# A nanobody on the strands and acidic loops of an SseB-domain protein

The surface this nanobody covers is a stretch of strands and a neighboring helix, with hydrophobic side chains in the middle and acidic loops around them. It belongs to an SseB N-terminal domain-containing protein from Methanobrevibacter, possibly one domain of a longer chain.

Target sequence: MEINIEELKKVTLYCPTYKVDDDMNFIAFGDENNFKIAVFTTEEKYEAGYEYLKLDQQEQEYSLYTTDMELFIELAVNDDGFSGLIVNLPEDNMIVDSEKLASLK

Starting nanobody: QVQLQESGGGLVQSGGSLRLSCAASRNSGTIVRFGWYRQAPGNQRELVASISDDGSTNYVDSVKGRFTISRDIAENTVYLQMNSLNPEDTAVYYCKGILRRSPVNFDYWGKGTQVTVSS

Predicted starting complex, target first:
């Protein structure tokens, strides 16, 4: 998919996060050697995902963290275990793999 | 993938003691918190005690003063010393480990070990 790179880098990402011993963490799927992070492209998509993942029913308290794609581009370049993003669960369920993210550097 | 293996459960008389162990077999990062949870039949699983990598501990009120959580960093093992046991402590005890893999974490659970306290 050919997307305007500068626009992609500027996309605001809405990310559910939680804390463990004061460290902020994203929601991940997979394992420590191959994981994807759940993100959302709008507040509406975030709210749908929050309900889908039942985040109000979890032991951890989840908070909204907003950031941009550059954070995940840097992660893809620097962390071999990070394999990409899962975008807009459940509705879109789109995968942006870490090789594609790293190519945007 | 981390595997957690509990041991040390069994049958003990009221007022007795047991020491549970949980060894982590493999990981690609640091286990930053271990916890012991327990579940009696018909009940929800509840936290009993936890210990963080800096040594900070937390206990549910019903076990304070009787149970002690500790860890051996070199052996990647956590312990639960259980003293002054009573029948209400009867449950399956589960070990939980939280693997830090910044900027994410992964939870791992053991299969559980039965503790039965007879009157």
């Amino acid at each position: 998919m050919e997307i305007n790179i500068e626009e992609l880098k500027k996309v605001t990402l809405y990310c559910p996060t939680y804390k463990v011993d004061d460290d902020m963490n994203f929601i991940a799927f997979g394992d420590e050697n191959n994981f994807k992070i759940a993100v959302f492209t709008t507040e509406e998509k975030y709210e749908a995902g929050y309900e889908y993942l039942k985040l109000d029913q979890q032991e951890q308290e989840y908070s909204l963290y907003t950031t941009d794609m550059e954070l995940f581009i840097e992660l893809a370049v620097n962390d071999d275990g990070f394999s990409g993003l899962i975008v807009n669960l459940p509705e879109d369920n789109m995968i942006v793999d870490s090789e594609k993210l790293a190519s945007l550097k | 993938q981390v595997q957690l293996q509990e041991s040390g459960g069994g049958l003990v008389q009221s007022g007795g003691s047991l020491r549970l162990s949980c060894a982590a077999s493999r990981n690609s990062g640091t286990i930053v918190r271990f916890g012991w949870y327990r579940q009696a039949p018909g009940n929800q699983r509840e936290l009993v005690a936890s210990i963080s990598d800096d040594g900070s501990t937390n206990y549910v009120d019903s076990v304070k003063g009787r149970f002690t959580i500790s860890r051996d960093i070199a052996e990647n093992t956590v312990y639960l010393q259980m003293n002054s046991l009573n029948p209400e402590d009867t449950a399956v005890y589960y070990c939980k480990g939280i693997l830090r893999r910044s900027p994410v974490n992964f939870d791992y659970w053991g299969k559980g070990t039965q503790v039965t306290v007879s009157s």

All structures and effects on binding here are computed, not measured. Residues are numbered sequentially along each chain, without an antibody numbering scheme. Each variant is built on and compared with the reference, the best design so far, and its replacements carry forward only if it becomes the new reference.

## CDR3 across the central patch

What happens with L99->N, where the binder's leucine rests against target E32? Computed binding goes down, and the model finds no reliable placement for the nanobody. Leucine may cover the glutamate's carbon stalk in a way that a polar amide cannot.

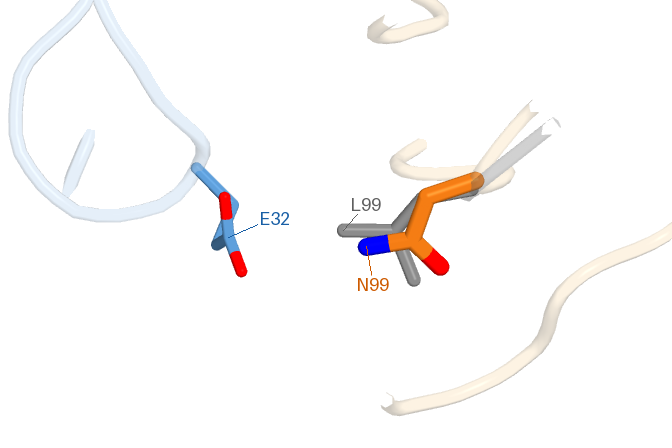
L99->N beside target E32, with the old side chain gray, the new one orange and target residues blue. Dashes in these pictures mark polar contacts in a single prediction; the text follows the consensus of the predictions, so the two can differ.

How does R101->K/P103->V fare? Binder R101 lies against target E32 and F35, hydrogen-bonds to the E32 backbone and forms a salt bridge with D79. Binder P103 touches target F26 and L75 and shares a backbone hydrogen bond with F26.

The pair is predicted to stabilize the complex and becomes the reference. K101 keeps the arginine's partners and adds a salt bridge to target D80, while V103 keeps F26 but loses L75. Binder R100 and S102 gain hydrogen bonds to target M24 and D79, respectively. Lysine may suit the adjacent aspartates, though the credit cannot be divided between the replacements.

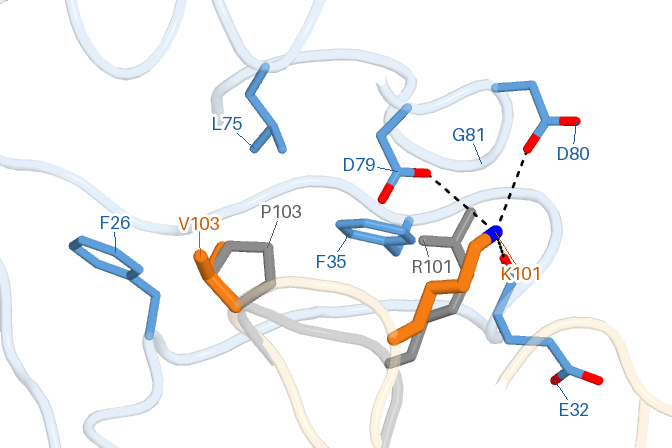
R101->K/P103->V among target F26, E32, F35, L75, D79 and D80.

Binder S102 now hydrogen-bonds to target D79, so what does S102->T do? It scores below the reference. The hydrogen bond survives, but binder K101 no longer leans on target E32. The added methyl group may nudge the loop.

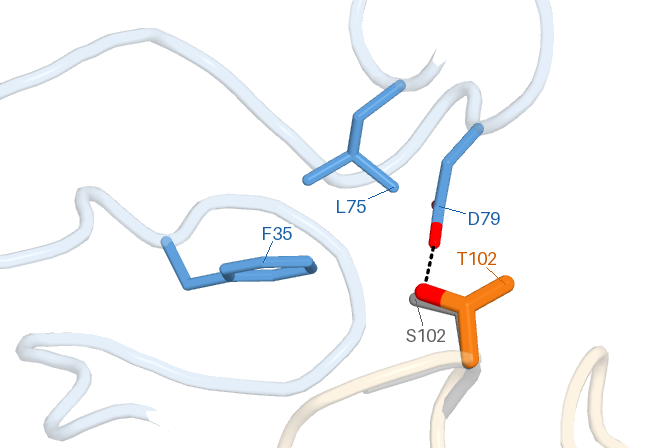
S102->T near target F35, L75 and D79.

What about N27->D/R100->Y? Binder N27, in CDR1, only grazes target E32, whereas R100 lies against target D23 and hydrogen-bonds to N25 and the M24 backbone. The variant is far less likely to bind, by the model, and has no dependable pose. Adding a negative charge and removing a positive one could both hurt on an acidic surface.

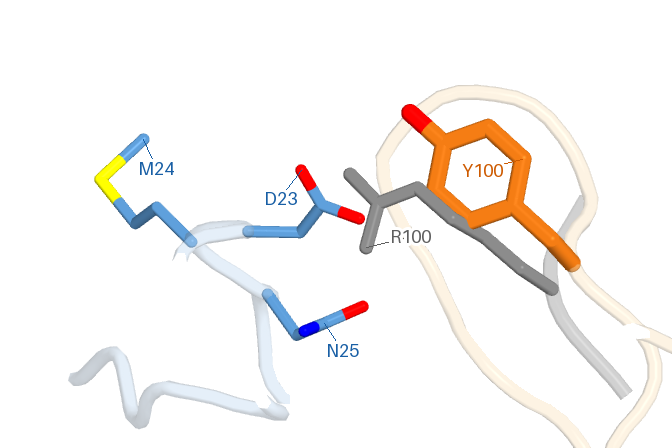
R100->Y, from the paired variant, beside target D23, M24 and N25.

And R100->Y alone, at that same contact with target D23, M24 and N25? Computed binding falls sharply, again with no trustworthy placement. This replacement is enough to account for the previous result, leaving the effect of N27->D unknown. A rigid, neutral ring probably cannot reproduce arginine's reach and hydrogen bonding.

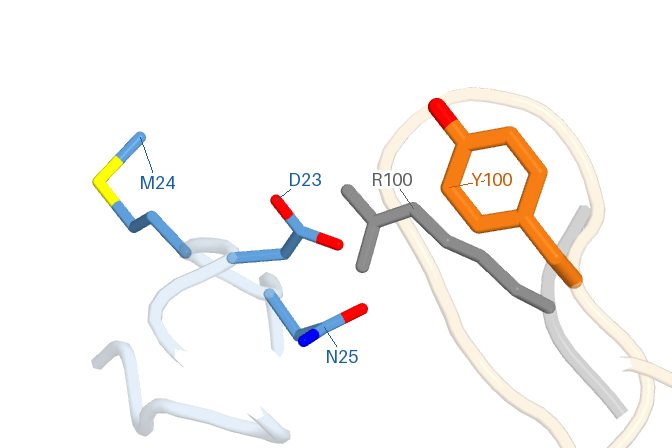
R100->Y alone, with target D23, M24 and N25.

What does one more carbon do in V103->I, where the binder's valine touches only target F26? It is predicted to be helpful, and this variant becomes the reference. Isoleucine keeps the F26 contacts and also reaches target I37 and L75. Fuller packing of this hydrophobic patch apparently outweighs the loss of the hydrogen bond from binder S102 to target D79.

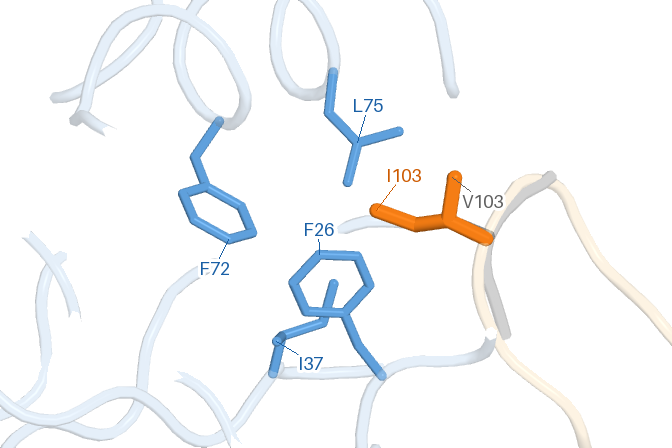
V103->I among target F26, I37, F72 and L75.

Binder F106 lies across target A28, G30, D31, E32 and F35; what follows from F106->Y? The variant scores far below the reference, and the model cannot settle on a pose. Only a hydroxyl has been added, which suggests that the site lacks either room or a partner for it.

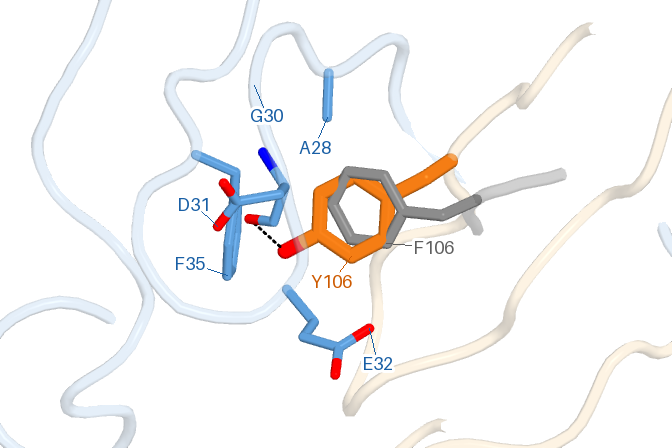
F106->Y against target A28, G30, D31, E32 and F35.

## The polar rim and the loops that meet it

What becomes of the salt bridge between binder R33, in CDR1, and target D21 under R33->K? Computed binding is essentially unchanged, and the reference stays. Lysine makes the same bridge, so either positive side chain seems to serve.

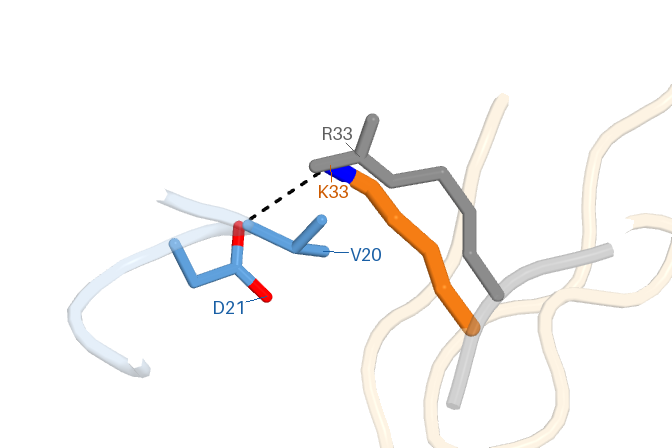
R33->K near target V20 and D21.

How do the two aromatics of K101->Y/N105->W fare? Binder K101 pairs with target D79 and D80 and touches E32 and F35, while N105 rests on target N25. The combination is predicted to destabilize the complex severely, with no credible pose. Lost charge and added bulk are both plausible causes, and this variant cannot separate them.

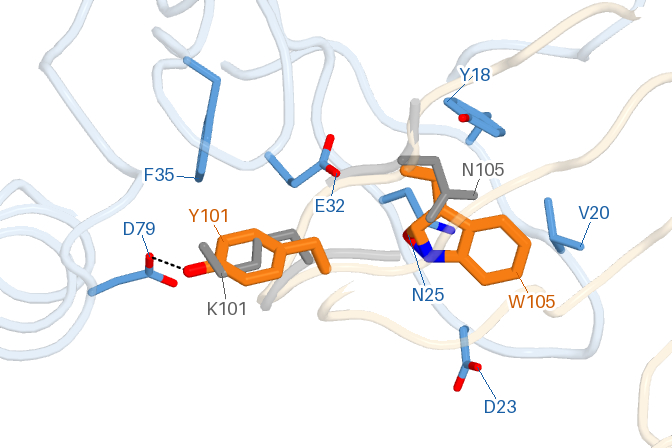
K101->Y/N105->W with target Y18, V20, D23, N25, E32, F35 and D79.

In CDR1, binder S28 hydrogen-bonds to target N33, so what does S28->N bring? Computed binding goes up, giving a new reference. Asparagine bonds to both N33 and target D80, and its longer amide probably helps by linking two target loops. Meanwhile binder N105 gains a hydrogen bond to target N25, and K101 loses its bond to the E32 backbone.

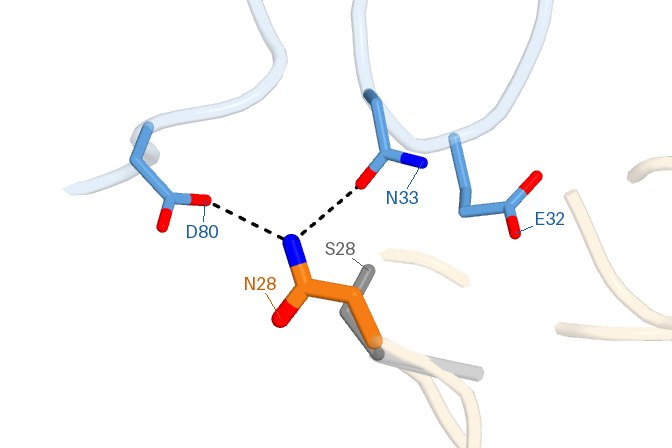
S28->N beside target E32, N33 and D80.

What of S52->T in CDR2, where the binder's serine just brushes target D21? The replacement is predicted to be harmless but brings no gain, and it is not kept. Threonine stays equally marginal, apparently with little to offer through its methyl group.

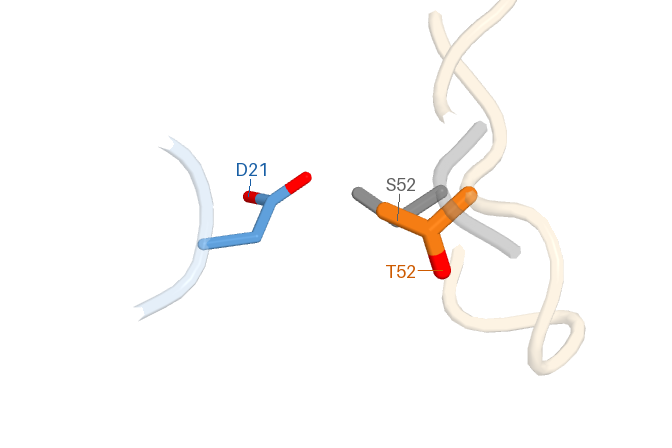
S52->T near target D21.

What if arginine moves along the loop, as in R100->Y/S102->R? Binder R100 engages target D23, M24 and N25, while S102 now only skims target L75 and D79. By the model, this variant is much less likely to bind, and it has no reliable placement. R100->Y had that effect alone, so we learn only that arginine at 102 does not rescue it.

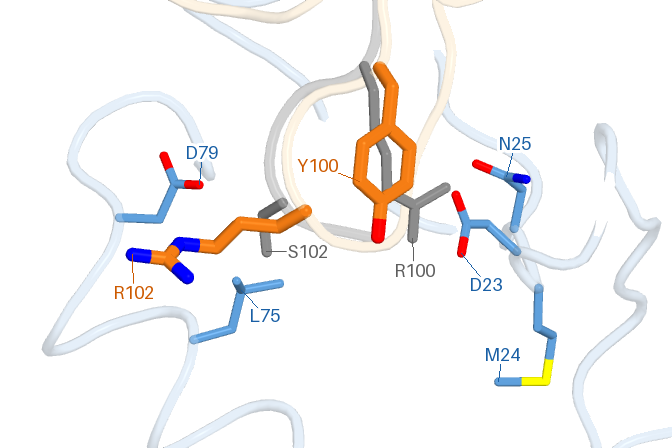
R100->Y/S102->R with target D23, M24, N25, L75 and D79.

## The strands and the tip of CDR3

Binder I103 touches target F26, I37 and L75; how does I103->P, a return to the starting residue, compare? It scores far below the reference. Proline retains L75 and both the packing and the backbone bond with F26, but misses I37. Binder N28 and K101 also lose their links to target D80, although K101 regains its bond to the E32 backbone. The rigid ring may both underfill the patch and shift the loop.

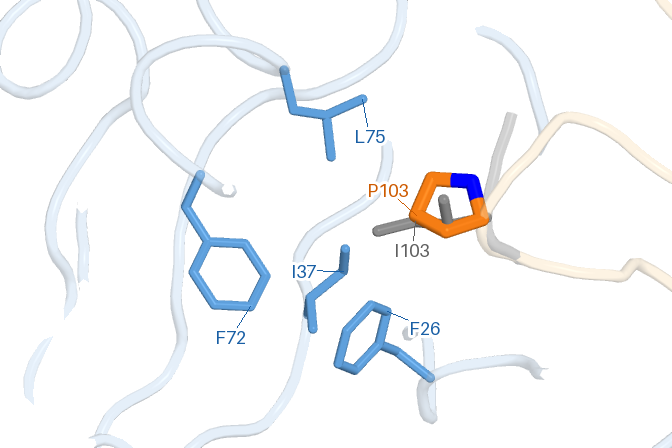
I103->P among target F26, I37, F72 and L75.

What comes of S102->A/N105->T? Binder S102 has slight contact with target L75 and D79, and N105 lies against target N25 and hydrogen-bonds to it. The pair is predicted to be helpful and becomes the reference.

A102 settles against target D79. T105 still touches N25 and now also packs against target Y18, hydrogen-bonding to it through both backbone and side chain. Binder R100 gains a salt bridge to target D23. The new Y18 contacts are an attractive explanation, but neither replacement is tested alone.

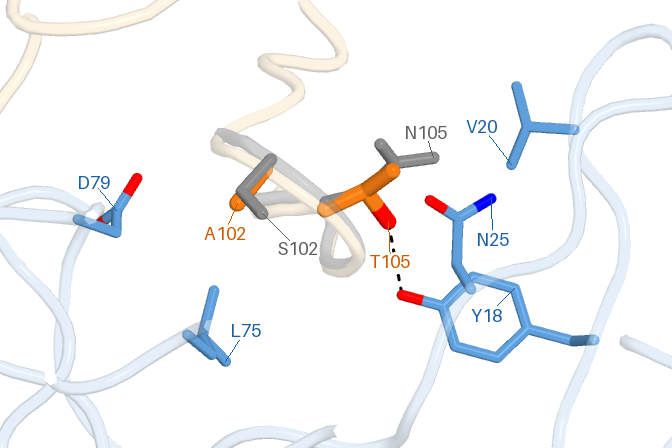
S102->A/N105->T with target Y18, V20, N25, L75 and D79.

What does S52->G/F106->W do? In this reference, binder S52 hydrogen-bonds to target D21, and F106 covers target A28, G30, D31, E32 and F35. Computed binding drops steeply.

Glycine gives up the hydrogen bond, while tryptophan touches the same residues as phenylalanine. Binder K101 loses its packing on target F35 and D79, and binder V2 its backbone bond to E32. The larger ring may displace its neighbors, but the glycine could share the blame.

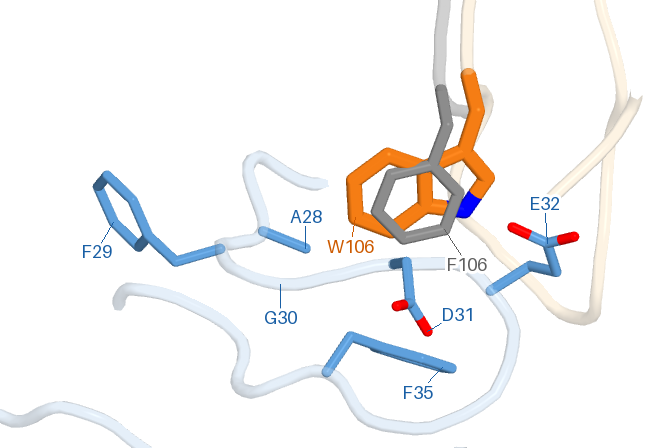
F106->W, from the paired variant, against target A28, F29, G30, D31, E32 and F35.

How does a smaller polar residue fare in R100->N, where the binder's arginine bridges to target D23 and hydrogen-bonds to M24 and N25? It is predicted to be very harmful. Asparagine scarcely reaches N25, binder T105 rearranges its contacts, and S52 lets go of target D21. Taken with the tyrosine result, this suggests that the position needs length and positive charge as well as polarity.

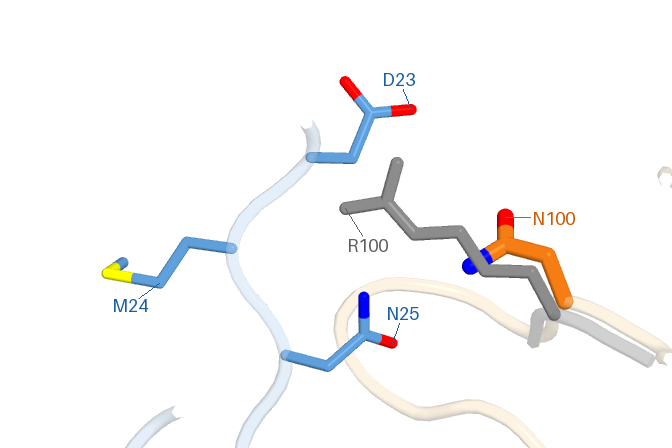
R100->N beside target D23, M24 and N25.

What happens when T105->V swaps a hydroxyl for a methyl, at the binder threonine that bonds to target Y18 and touches N25? The variant scores below the reference. Valine still packs against Y18 but loses the hydrogen bonds and the N25 contact. Since the two side chains have nearly the same shape, the hydroxyl is the likely difference.

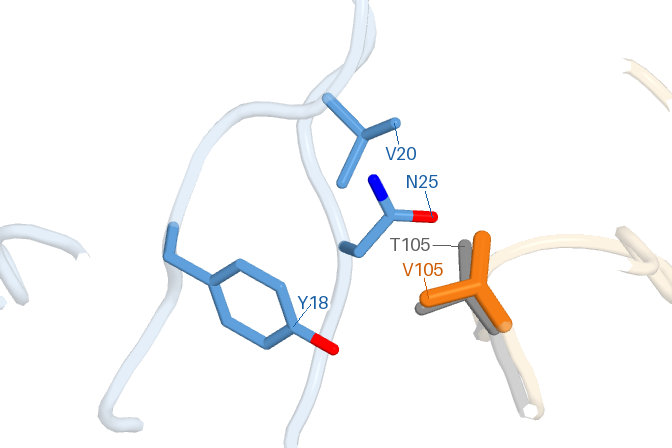
T105->V near target Y18, V20 and N25.

And T105->I/F106->T, with binder T105 on target Y18 and N25, and F106 spanning target A28, G30, D31, E32 and F35? The pair is predicted to destabilize the complex greatly, and no dependable pose emerges. It removes both the hydroxyl at 105 and the broad ring at 106, and either loss could contribute.

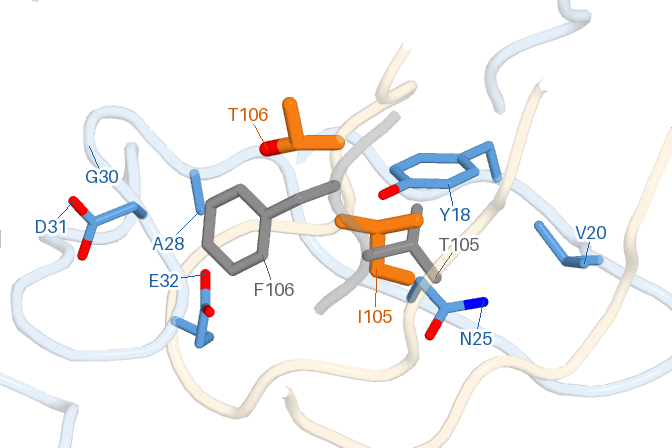
T105->I/F106->T laid onto the earlier design's pose, with target Y18, V20, N25, A28, G30, D31 and E32.

What is the effect of K101->E/I103->V? Binder K101 forms salt bridges with target D79 and D80 and touches E32 and F35, while I103 meets target F26, I37 and L75. Computed binding goes down, and the reference stays.

Glutamate keeps the E32 and F35 packing but loses the bridges and puts negative charge beside D79. Valine retains only F26, and binder N28 loses its bond to target D80. Repulsion is plausible, but valine already scored below isoleucine, so the cost of the charge reversal is not isolated.

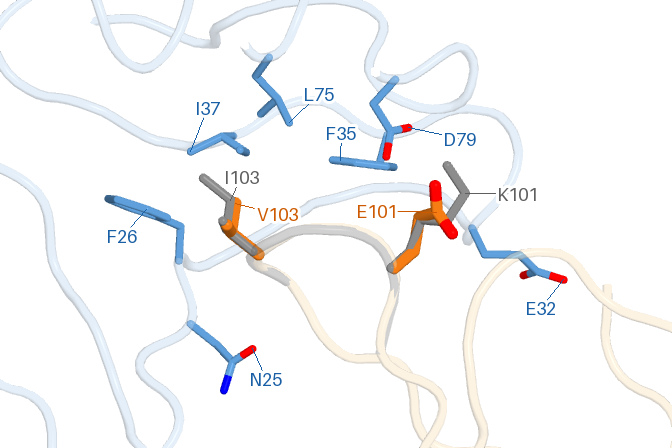
K101->E/I103->V with target N25, F26, E32, F35, I37, L75 and D79.

## The whole interface

The best design carries S28->N/R101->K/S102->A/P103->I/N105->T. It scores far above the starting nanobody, and its interface is predicted with confidence.

Final nanobody: QVQLQESGGGLVQSGGSLRLSCAASRNNGTIVRFGWYRQAPGNQRELVASISDDGSTNYVDSVKGRFTISRDIAENTVYLQMNSLNPEDTAVYYCKGILRKAIVTFDYWGKGTQVTVSS

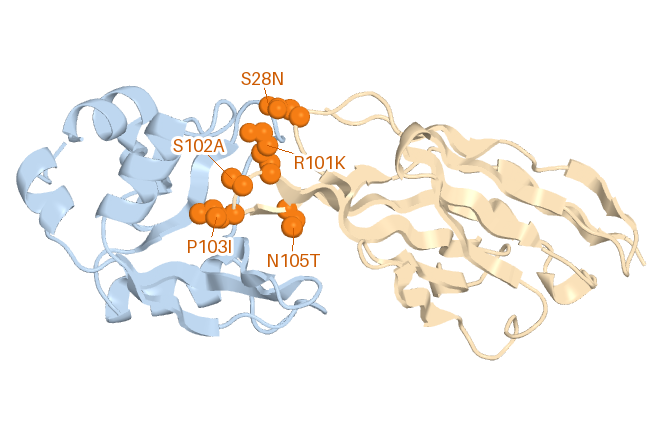
The final complex, with the target pale blue, the binder pale orange and side chains that differ from the start as orange spheres.

The predictions favor a CDR3 that fills the hydrophobic center. Isoleucine at binder 103 reaches target F26, I37 and L75 and shares a backbone bond with F26. Beside it, binder V104, never varied, covers target F26, A28, F35 and I37. Leucine at 99 and phenylalanine at 106 lie against the loop bearing target E32.

Around that center, the model prefers positive charges and well-placed hydrogen bonds. Binder 100 needs arginine's reach to target D23, M24 and N25. Lysine suits 101 beside target D79 and D80, and either arginine or lysine serves at binder 33 opposite target D21. Asparagine at binder 28 links target N33 and D80, and threonine at 105 bonds to target Y18, with a small alanine accompanying it at 102.

The predictions argue against asparagine at binder 99, tyrosine or asparagine at 100, threonine at 102, proline or valine at 103, valine at 105 and tyrosine at 106. Variants that remove the positive charge at 101, or put tryptophan or threonine at 106, also score lower, though those replacements appear only alongside others.